Scientist: The target is a SnoaL-like domain-containing protein from Pseudomonadota, and the binder is a 77-residue minibinder.

The target sequence is: MNSNSPTTDSEIRHLIDAWRQAVVAKDLERIVSYYADDITAFDAVAALQFKGKEAYRAHWKTCMEFCPGPGIFDFEQLQVVGSGDSAFAHWLAHCGGTDDKGETKACWMRVTAGYQRLGGQWKVVHEHWSAPFDMQSGTALFDLQP

The starting binder is: SPEMTPEARQAKRALKRQYREARREGELNREYVRILLDTAIFFAAFPGDGREAILELAARILANVDDPDAVLRILDE

Predicted complex (target, then binder):
């Protein structure tokens, strides 16, 4: 039994790549153009949650101010599940940049996103970013590899 | 006093810019400052090189969170 529509799979993969390119370009308005107005986001950083596109836009803006220089934003193990007007995806994101000495610094984050077709367009309704943490120290583990 | 890594210095510069902008726009509050500091810690700790210096800076800023002039003096160091 096929639980994943080939058309939905292709559309969501295209959306994810276009969104990734917007992040690499640091194009704030294009990044948030993919989000539903009532998106709920669980980022790995700062607040427990961001409710609504405008709260998440402000958070993206702040994060981009901390991210100078050439960025790294590559995905592995992307999987899409869905059909009709609903889908979700998950992947590992290799996030980072180049420091002042020209050295590349990056880590792997876990990402899950939920999608709904609204008004004929796919929109991100949920986005979840995380890293695992060490239970003994309570510190996040940024050095794990796929 | 610990030496700041390049990552920590970059995060401190970004923190200073964002703090000044928020003050100018009348948007400073305790929650915004906390979010800004957590963001700075994340980018300074990437992958784990600048965290301690930024954690010390964040503690000093939080201790002075109700005094924007004190926070700006700390950020200007």
């Amino acid at each position: 039994m096929n639980s994943n529509s080939p058309t939905t799979d292709s559309e969501i993969r295209h959306l994810i790549d276009a969104w990734r390119q917007a992040v690499v370009a640091k194009d704030l308005e294009r990044i948030v153009s993919y989000y539903a107005d009532d998106i709920t986001a669980f980022d790995a950083v700062a607040a427990l949650q961001f409710k609504g596109k405008e709260a998440y836009r402000a958070h993206w803006k702040t994060c981009m101010e901390f991210c100078p220089g050439p960025g790294i934003f590559d995905f592995e193990q992307l999987q899409v599940v869905g059909s009709g007007d609903s889908a979700f995806a998950h992947w590992l994101a290799h996030c980072g940049g180049t420091d002042d000495k020209g050295e590349t610094k990056a880590c792997w984050m876990r990402v899950t996103a939920g999608y709904q077709r609204l008004g004929g367009q796919w929109k991100v309704v949920h986005e979840h970013w995380s890293a695992p943490f060490d239970m003994q120290s309570g510190t996040a583990l940024f050095d794990l590899q796929p | 006093s610990p030496e700041m890594t390049p990552e920590a210095r970059q995060a401190k510069r970004a923190l200073k810019r964002q703090y000044r902008e928020a003050r100018r726009e009348g948007e400073l509050n305790r929650e915004y400052v906390r979010i800004l500091l957590d963001t700075a810690i994340f980018f300074a700790a990437f992958p784990g090189d600048g965290r301690e210096a930024i954690l010390e800076l964040a503690a000093r800023i939080l201790a002075n969170v109700d005094d924007p002039d004190a926070v700006l003096r700390i950020l200007d160091e």

Where do they meet?

Colleague: Two binder helices lie against a target helix that includes H59, T62, E65 and F66. The site extends to loops around A46, D100 and F142, and to strands carrying G97 and C107. All the structures and effects on binding here come from computation rather than measurement.

Scientist: With the starting binder as the baseline, what does E21D do?

Colleague: E21, on binder helix 1, forms a salt bridge with target K61. The mutant ranks about the same, so the baseline stays. Aspartate keeps the charge but is shorter and makes no stable contact with the target, which suggests that this bridge contributes little.

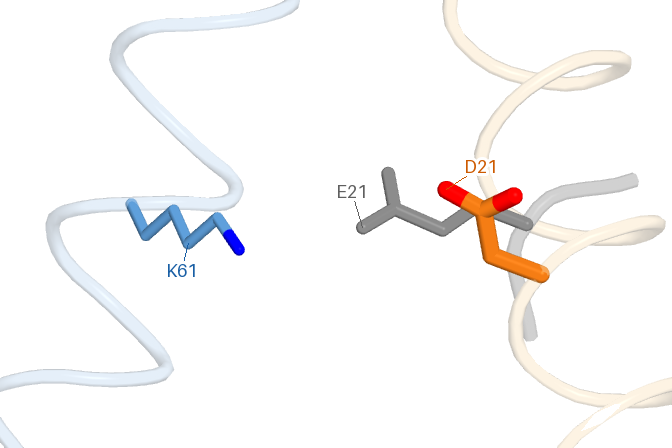
The E21D mutation near target K61, with the old side chain in gray, the new one in orange and the target in blue. Throughout, dashed lines are the polar contacts of just the one model drawn; the text goes by what most predictions agree on, which may be fewer bonds.

Scientist: What about E7P, earlier in the same helix?

Colleague: E7 pairs with the oppositely charged target K105. The ranking hardly moves, and glutamate is retained. Proline has no steady partner. Elsewhere, binder R17 loses its hydrogen bond to the backbone of target E65, while helix 2 gains some packing and loses some. Either the salt bridge is dispensable or these shifts offset its loss.

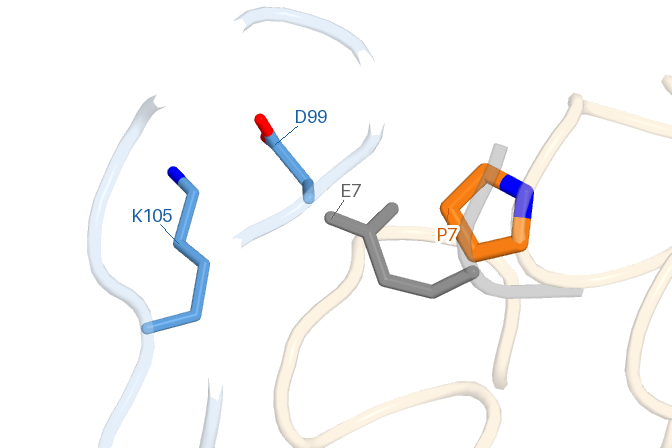
Binder mutation E7P, shown with target D99 and K105.

Scientist: How does Q18S fare?

Colleague: Q18, also on helix 1, rests against target E65. The mutant is roughly level with the baseline and is not carried forward. Serine only grazes target T62 and E65, while binder A14 picks up contact with E65. Glutamine apparently supplies little that a smaller polar residue cannot.

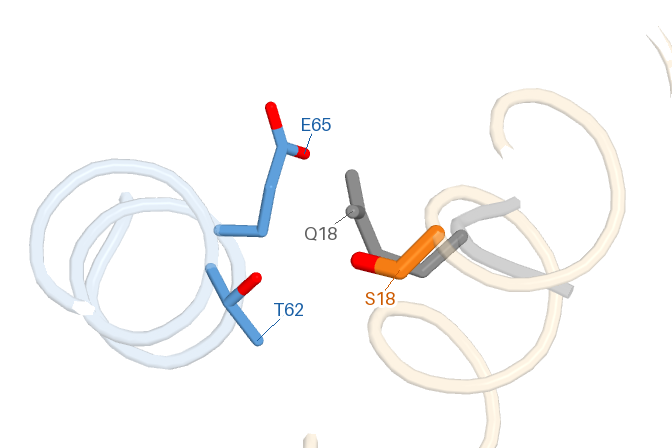
Q18S on the binder, beside target T62 and E65.

Scientist: And Q18L?

Colleague: This replaces the same glutamine lying against target E65. The modelled interface improves, and Q18L enters the baseline. Leucine packs against target T62, E65 and F66, and binder A14 again gains E65. Since that A14 contact also appears with serine, the likelier cause is leucine's nonpolar bulk, which can cover the threonine methyl group, the glutamate's carbon chain and the aromatic ring.

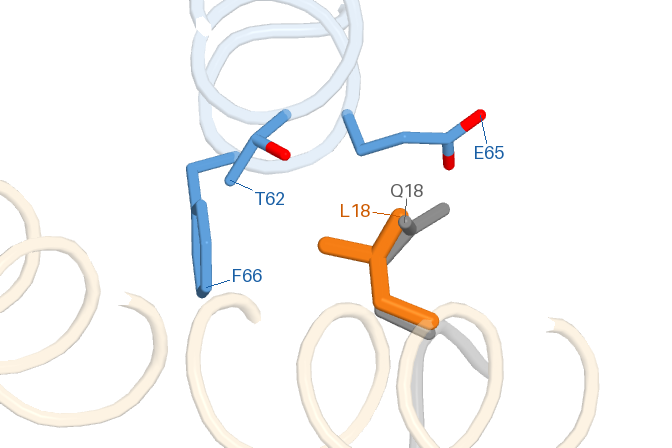
Q18L with target residues T62, E65 and F66.

Scientist: What happens with E21F+F42V+F46I?

Colleague: E21 has its bridge to target K61. On binder helix 2, F42 contacts target V45 and F142, and F46 contacts target A106 and C107. This mutant ranks worse and is set aside. Its placement on the target is too uncertain to describe new contacts. Valine and isoleucine are smaller than phenylalanine and branch close to the backbone, which may cost packing, but no single mutation can be blamed.

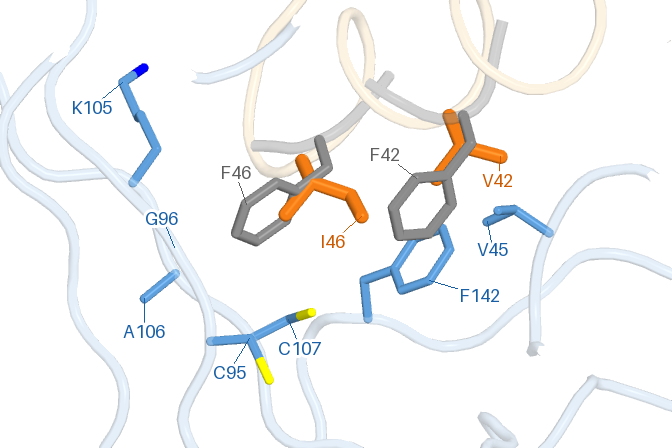
The F46I and F42V mutations, with target residues including V45, A106, C107 and F142.

Scientist: What does A14M do?

Colleague: A14, on helix 1, sits against target E65 and F66. The modelled interface deteriorates, so alanine stays. Methionine touches the same residues, but binder L18 loses target T62, binder E21 loses its bridge to target K61, and binder I35 loses target A47. There is probably little room here, so a long side chain props the surfaces apart.

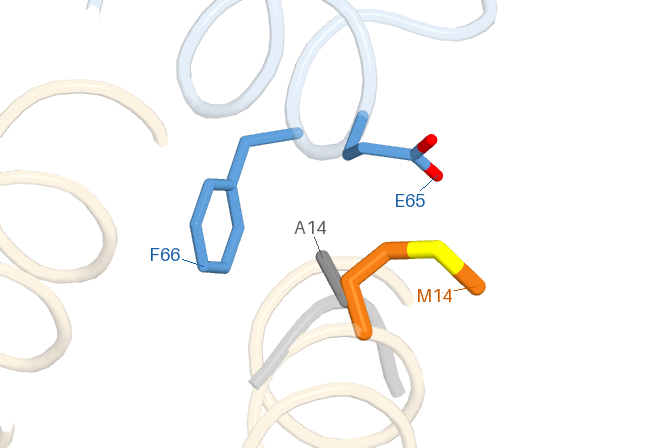
A14M alongside target E65 and F66.

Scientist: How about I35Y, on helix 2?

Colleague: I35 lies against the target loop residues A46 and A47. The mutant ranks far better and becomes the baseline, now Q18L+I35Y. Tyrosine contacts target A46, F50, H59 and T62, and hydrogen bonds to H59. Its ring spans the gap between the loop and the target helix while offering a polar tip to the histidine. That plausibly outweighs the packing lost between binder L18 and target T62, and between binder L36 and target F66.

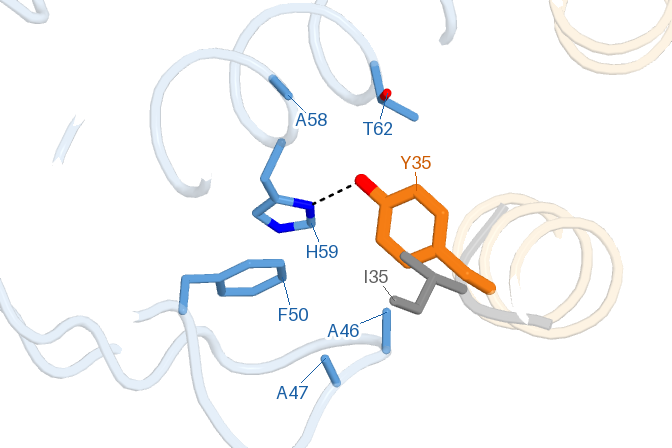
I35Y among target A46, A47, F50, A58, H59 and T62.

Scientist: What is the effect of R9L?

Colleague: In this baseline, R9 on helix 1 makes a salt bridge with target D100. There is no appreciable change in rank, and arginine remains. Leucine finds no lasting contact, so this looks like another charge pair the interface can spare.

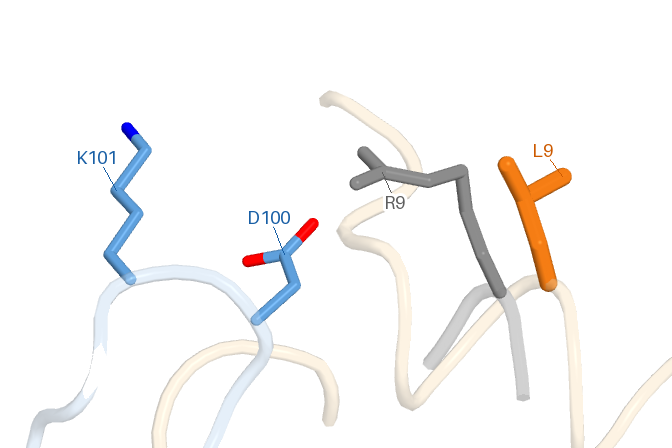
R9L, drawn with target D100 and K101.

Scientist: And P47M?

Colleague: P47, on helix 2, touches target K105. With methionine the design ranks better, so P47M joins the baseline. The new side chain lies on target G97, and binder F46 gains contact with target F142. Glycine leaves the strand's backbone accessible, and a long, flexible side chain may cover that surface more readily than proline's compact ring.

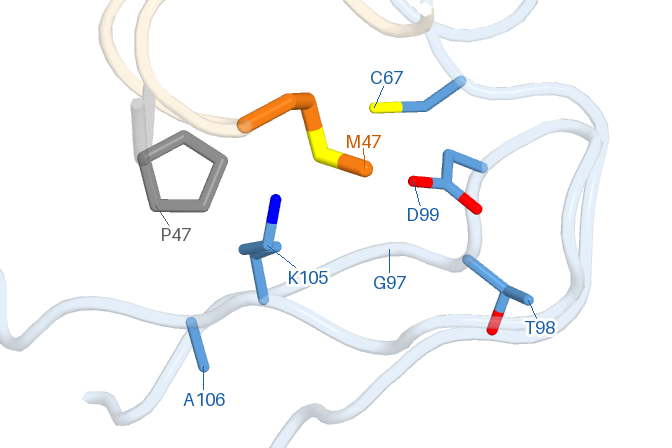
P47M with target C67, G97, T98, D99, K105 and A106.

Scientist: What does the neighbouring mutation F46Y do?

Colleague: F46 now nestles among target C95, G96, C107, M109 and F142. The result is essentially a tie, and the baseline keeps phenylalanine. Tyrosine preserves that packing except at G96 and adds a hydrogen bond to the C95 backbone. The bond may only repay the cost of taking the hydroxyl out of water.

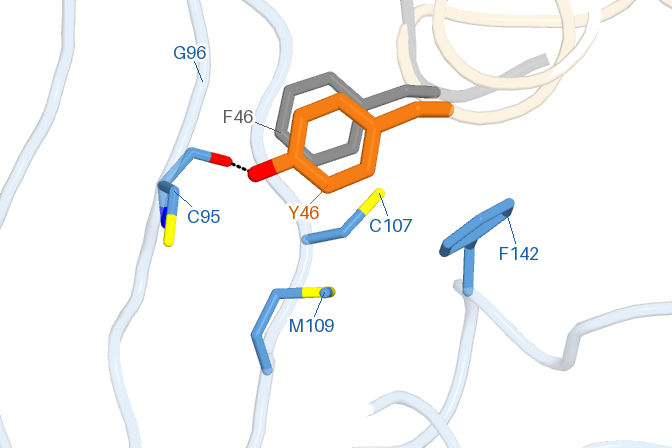
F46Y amid target C95, G96, C107, M109 and F142.

Scientist: What if position 18 reverts, with L18Q?

Colleague: L18 currently covers target E65 and F66. The reversion ranks worse, so leucine is kept. Glutamine touches only E65, and binder A11 also loses contact with target F66. This agrees with the earlier comparison and suggests that nonpolar packing around F66 still matters in the altered background.

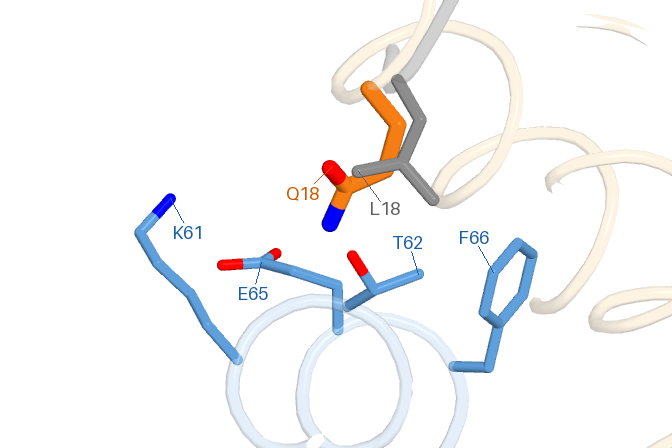
L18Q near target K61, T62, E65 and F66.

Scientist: How does Y35L compare?

Colleague: Y35 packs against target F50, H59 and T62, with its hydrogen bond to H59. The modelled interface deteriorates sharply, and tyrosine stays. Leucine reaches target A46 and F50 but not the target helix. Binder L15 gains target F66, yet binder Q10 and R17 lose their hydrogen bonds to the target backbone, and binder F46 loses target C95. Both isoleucine and leucine fall far short of tyrosine, so being hydrophobic seems insufficient here. These variants do not separate the value of the ring from that of the hydroxyl.

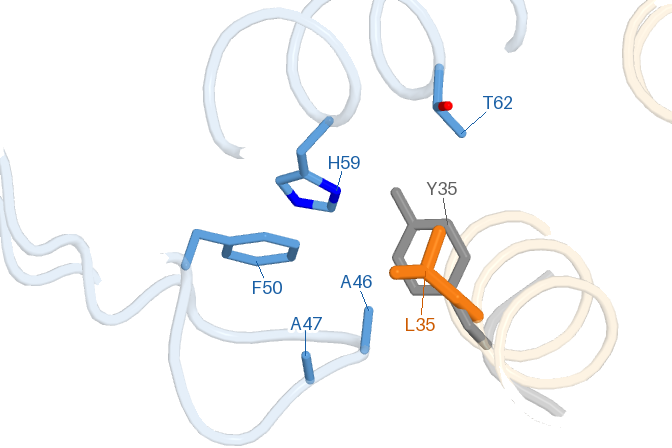
Y35L with target A46, A47, F50, H59 and T62.

Scientist: What about R13K, on helix 1?

Colleague: R13 forms a salt bridge with target D100. The ranking holds about steady, leaving the baseline as it is. Lysine is also positive but makes no persistent contact, so this bridge too appears to add little.

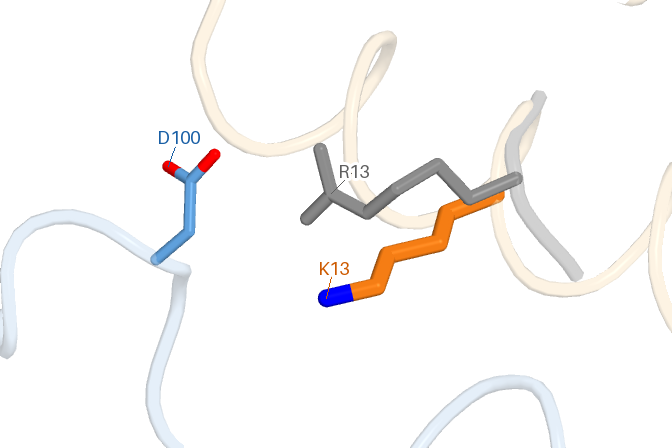
R13K and target D100.

Scientist: What comes of L18S+D38R+F43I?

Colleague: L18 contacts target E65 and F66. On helix 2, D38 touches target A46, and F43 sits against target C63, F66 and C67. The combination ranks far worse and is dropped. No reliable bound arrangement emerges, so contacts cannot explain the result. Shrinking the nonpolar side chains around target F66 is a plausible cause, but the charge reversal at binder position 38 could also contribute.

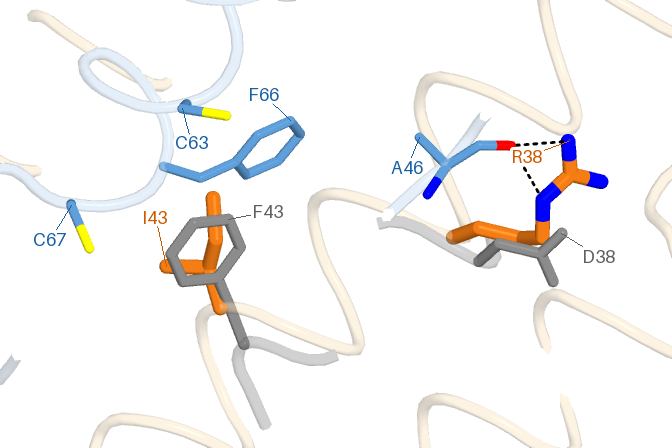
The F43I and D38R mutations, with target A46, C63, F66 and C67.

Scientist: And F46L?

Colleague: The phenylalanine being replaced touches target C95, G96, C107, M109 and F142. This mutant comes out about even, and F46 remains. Leucine keeps only C107, and binder T39 loses target V45. The thinner contacts do not explain the unchanged rank, but taken with F46Y, the result suggests that this position tolerates different bulky side chains.

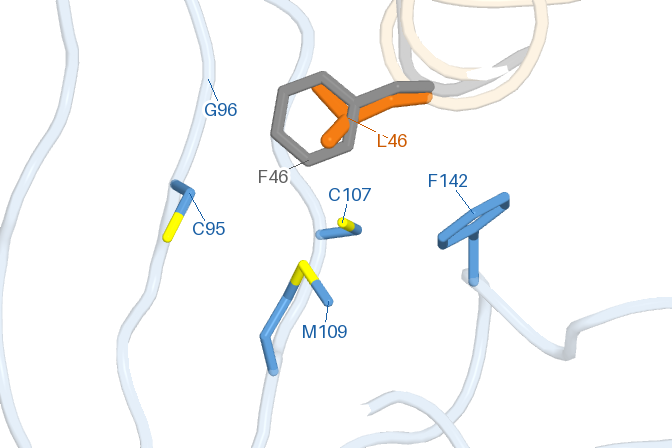
F46L, shown with target C95, G96, C107, M109 and F142.

Scientist: How does Q10H+R13H+M47L do?

Colleague: Q10, on helix 1, hydrogen bonds to the backbone of target F66 and leans on target P68. R13 pairs with target D100, and M47 covers target G97. The design ranks much as before, and none of these mutations is adopted. H10 keeps the P68 contact without the hydrogen bond, H13 has no steady partner, and L47 only brushes target F66, C67, G96, G97 and K105. Binder L15 gains contact with F66. The mutations may each be mild, or their effects may cancel.

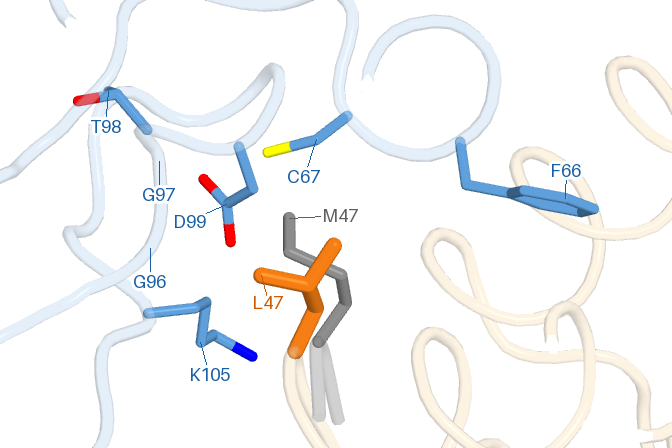
M47L with target residues including F66, C67, G96, G97 and K105.

Scientist: What about Y32E+T39Y+M47F?

Colleague: All are on helix 2. Y32 has no stable target contact, T39 touches target V45 and F66, and M47 lies on target G97. The modelled interface improves, and the whole set enters the baseline. E32 likewise has no steady partner. Y39 packs against target A46, H59, T62, C63 and F66 and hydrogen bonds to H59, while F47 contacts target C67, G97, D99 and K105.

Binder Y35 gives up target F50 and H59, including the hydrogen bond, and settles on target A46. Binder Q10 gains packing against target D100 and a hydrogen bond to its backbone. The new rings may fill the site more completely, with Y39 taking over at the histidine, but no mutation is isolated, so the credit belongs to the combination.

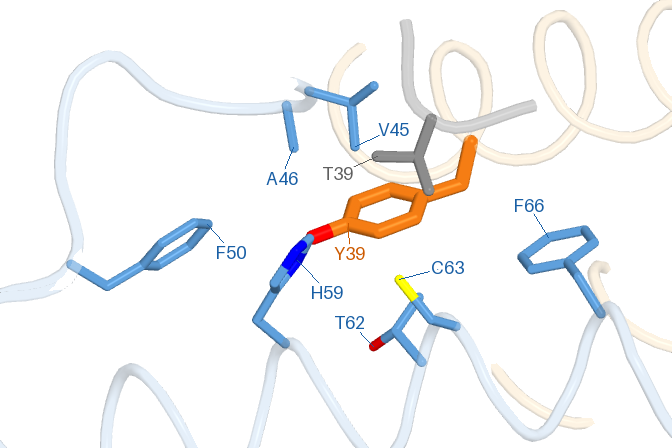
T39Y among target V45, A46, F50, H59, T62, C63 and F66.

Scientist: Which design is best overall?

Colleague: The one carrying Q18L+Y32E+I35Y+T39Y+P47F relative to the start. It ranks far better than the starting binder, and its interface is predicted with confidence, though whether it really binds is unknown.

Its sequence is: SPEMTPEARQAKRALKRLYREARREGELNREEVRYLLDYAIFFAAFFGDGREAILELAARILANVDDPDAVLRILDE

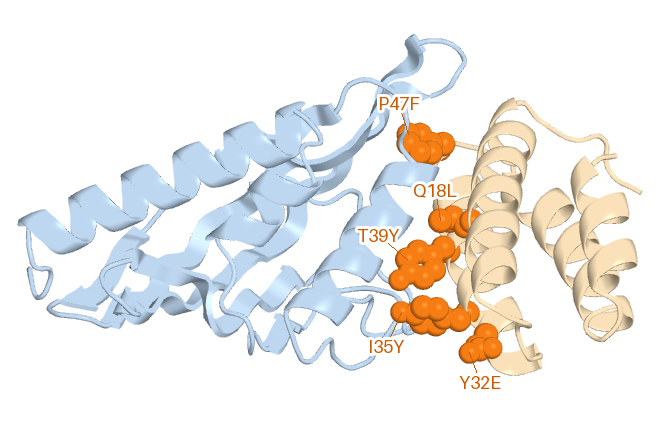
The whole final complex, with the target in pale blue, the binder in pale orange and side chains that differ from the start as orange spheres.

Scientist: So what does this target want from a binder?

Colleague: The predictions favor nonpolar packing around target F66, supplied by binder A11, A14, L18, Y39, A40 and F43. Within that cluster, position 14 does better with small alanine than with methionine, and position 18 with leucine than with a polar residue. They also favor a tyrosine on helix 2 that reaches target H59 and hydrogen bonds to it. The clearest evidence is at position 35, although Y39 holds that role in the best design.

Toward the target strands, the models prefer methionine to proline at binder position 47, covering target G97, and phenylalanine serves there in the best combination. Position 46 accepts phenylalanine, tyrosine or leucine, and the salt bridges from positions 7, 9, 13 and 21 each seem dispensable.

The predictions argue against crowding position 14, making position 18 polar, or swapping the tyrosine that meets H59 for an aliphatic residue. Shrinking binder F42 or F43 also looks risky, though that evidence comes only from combined mutations.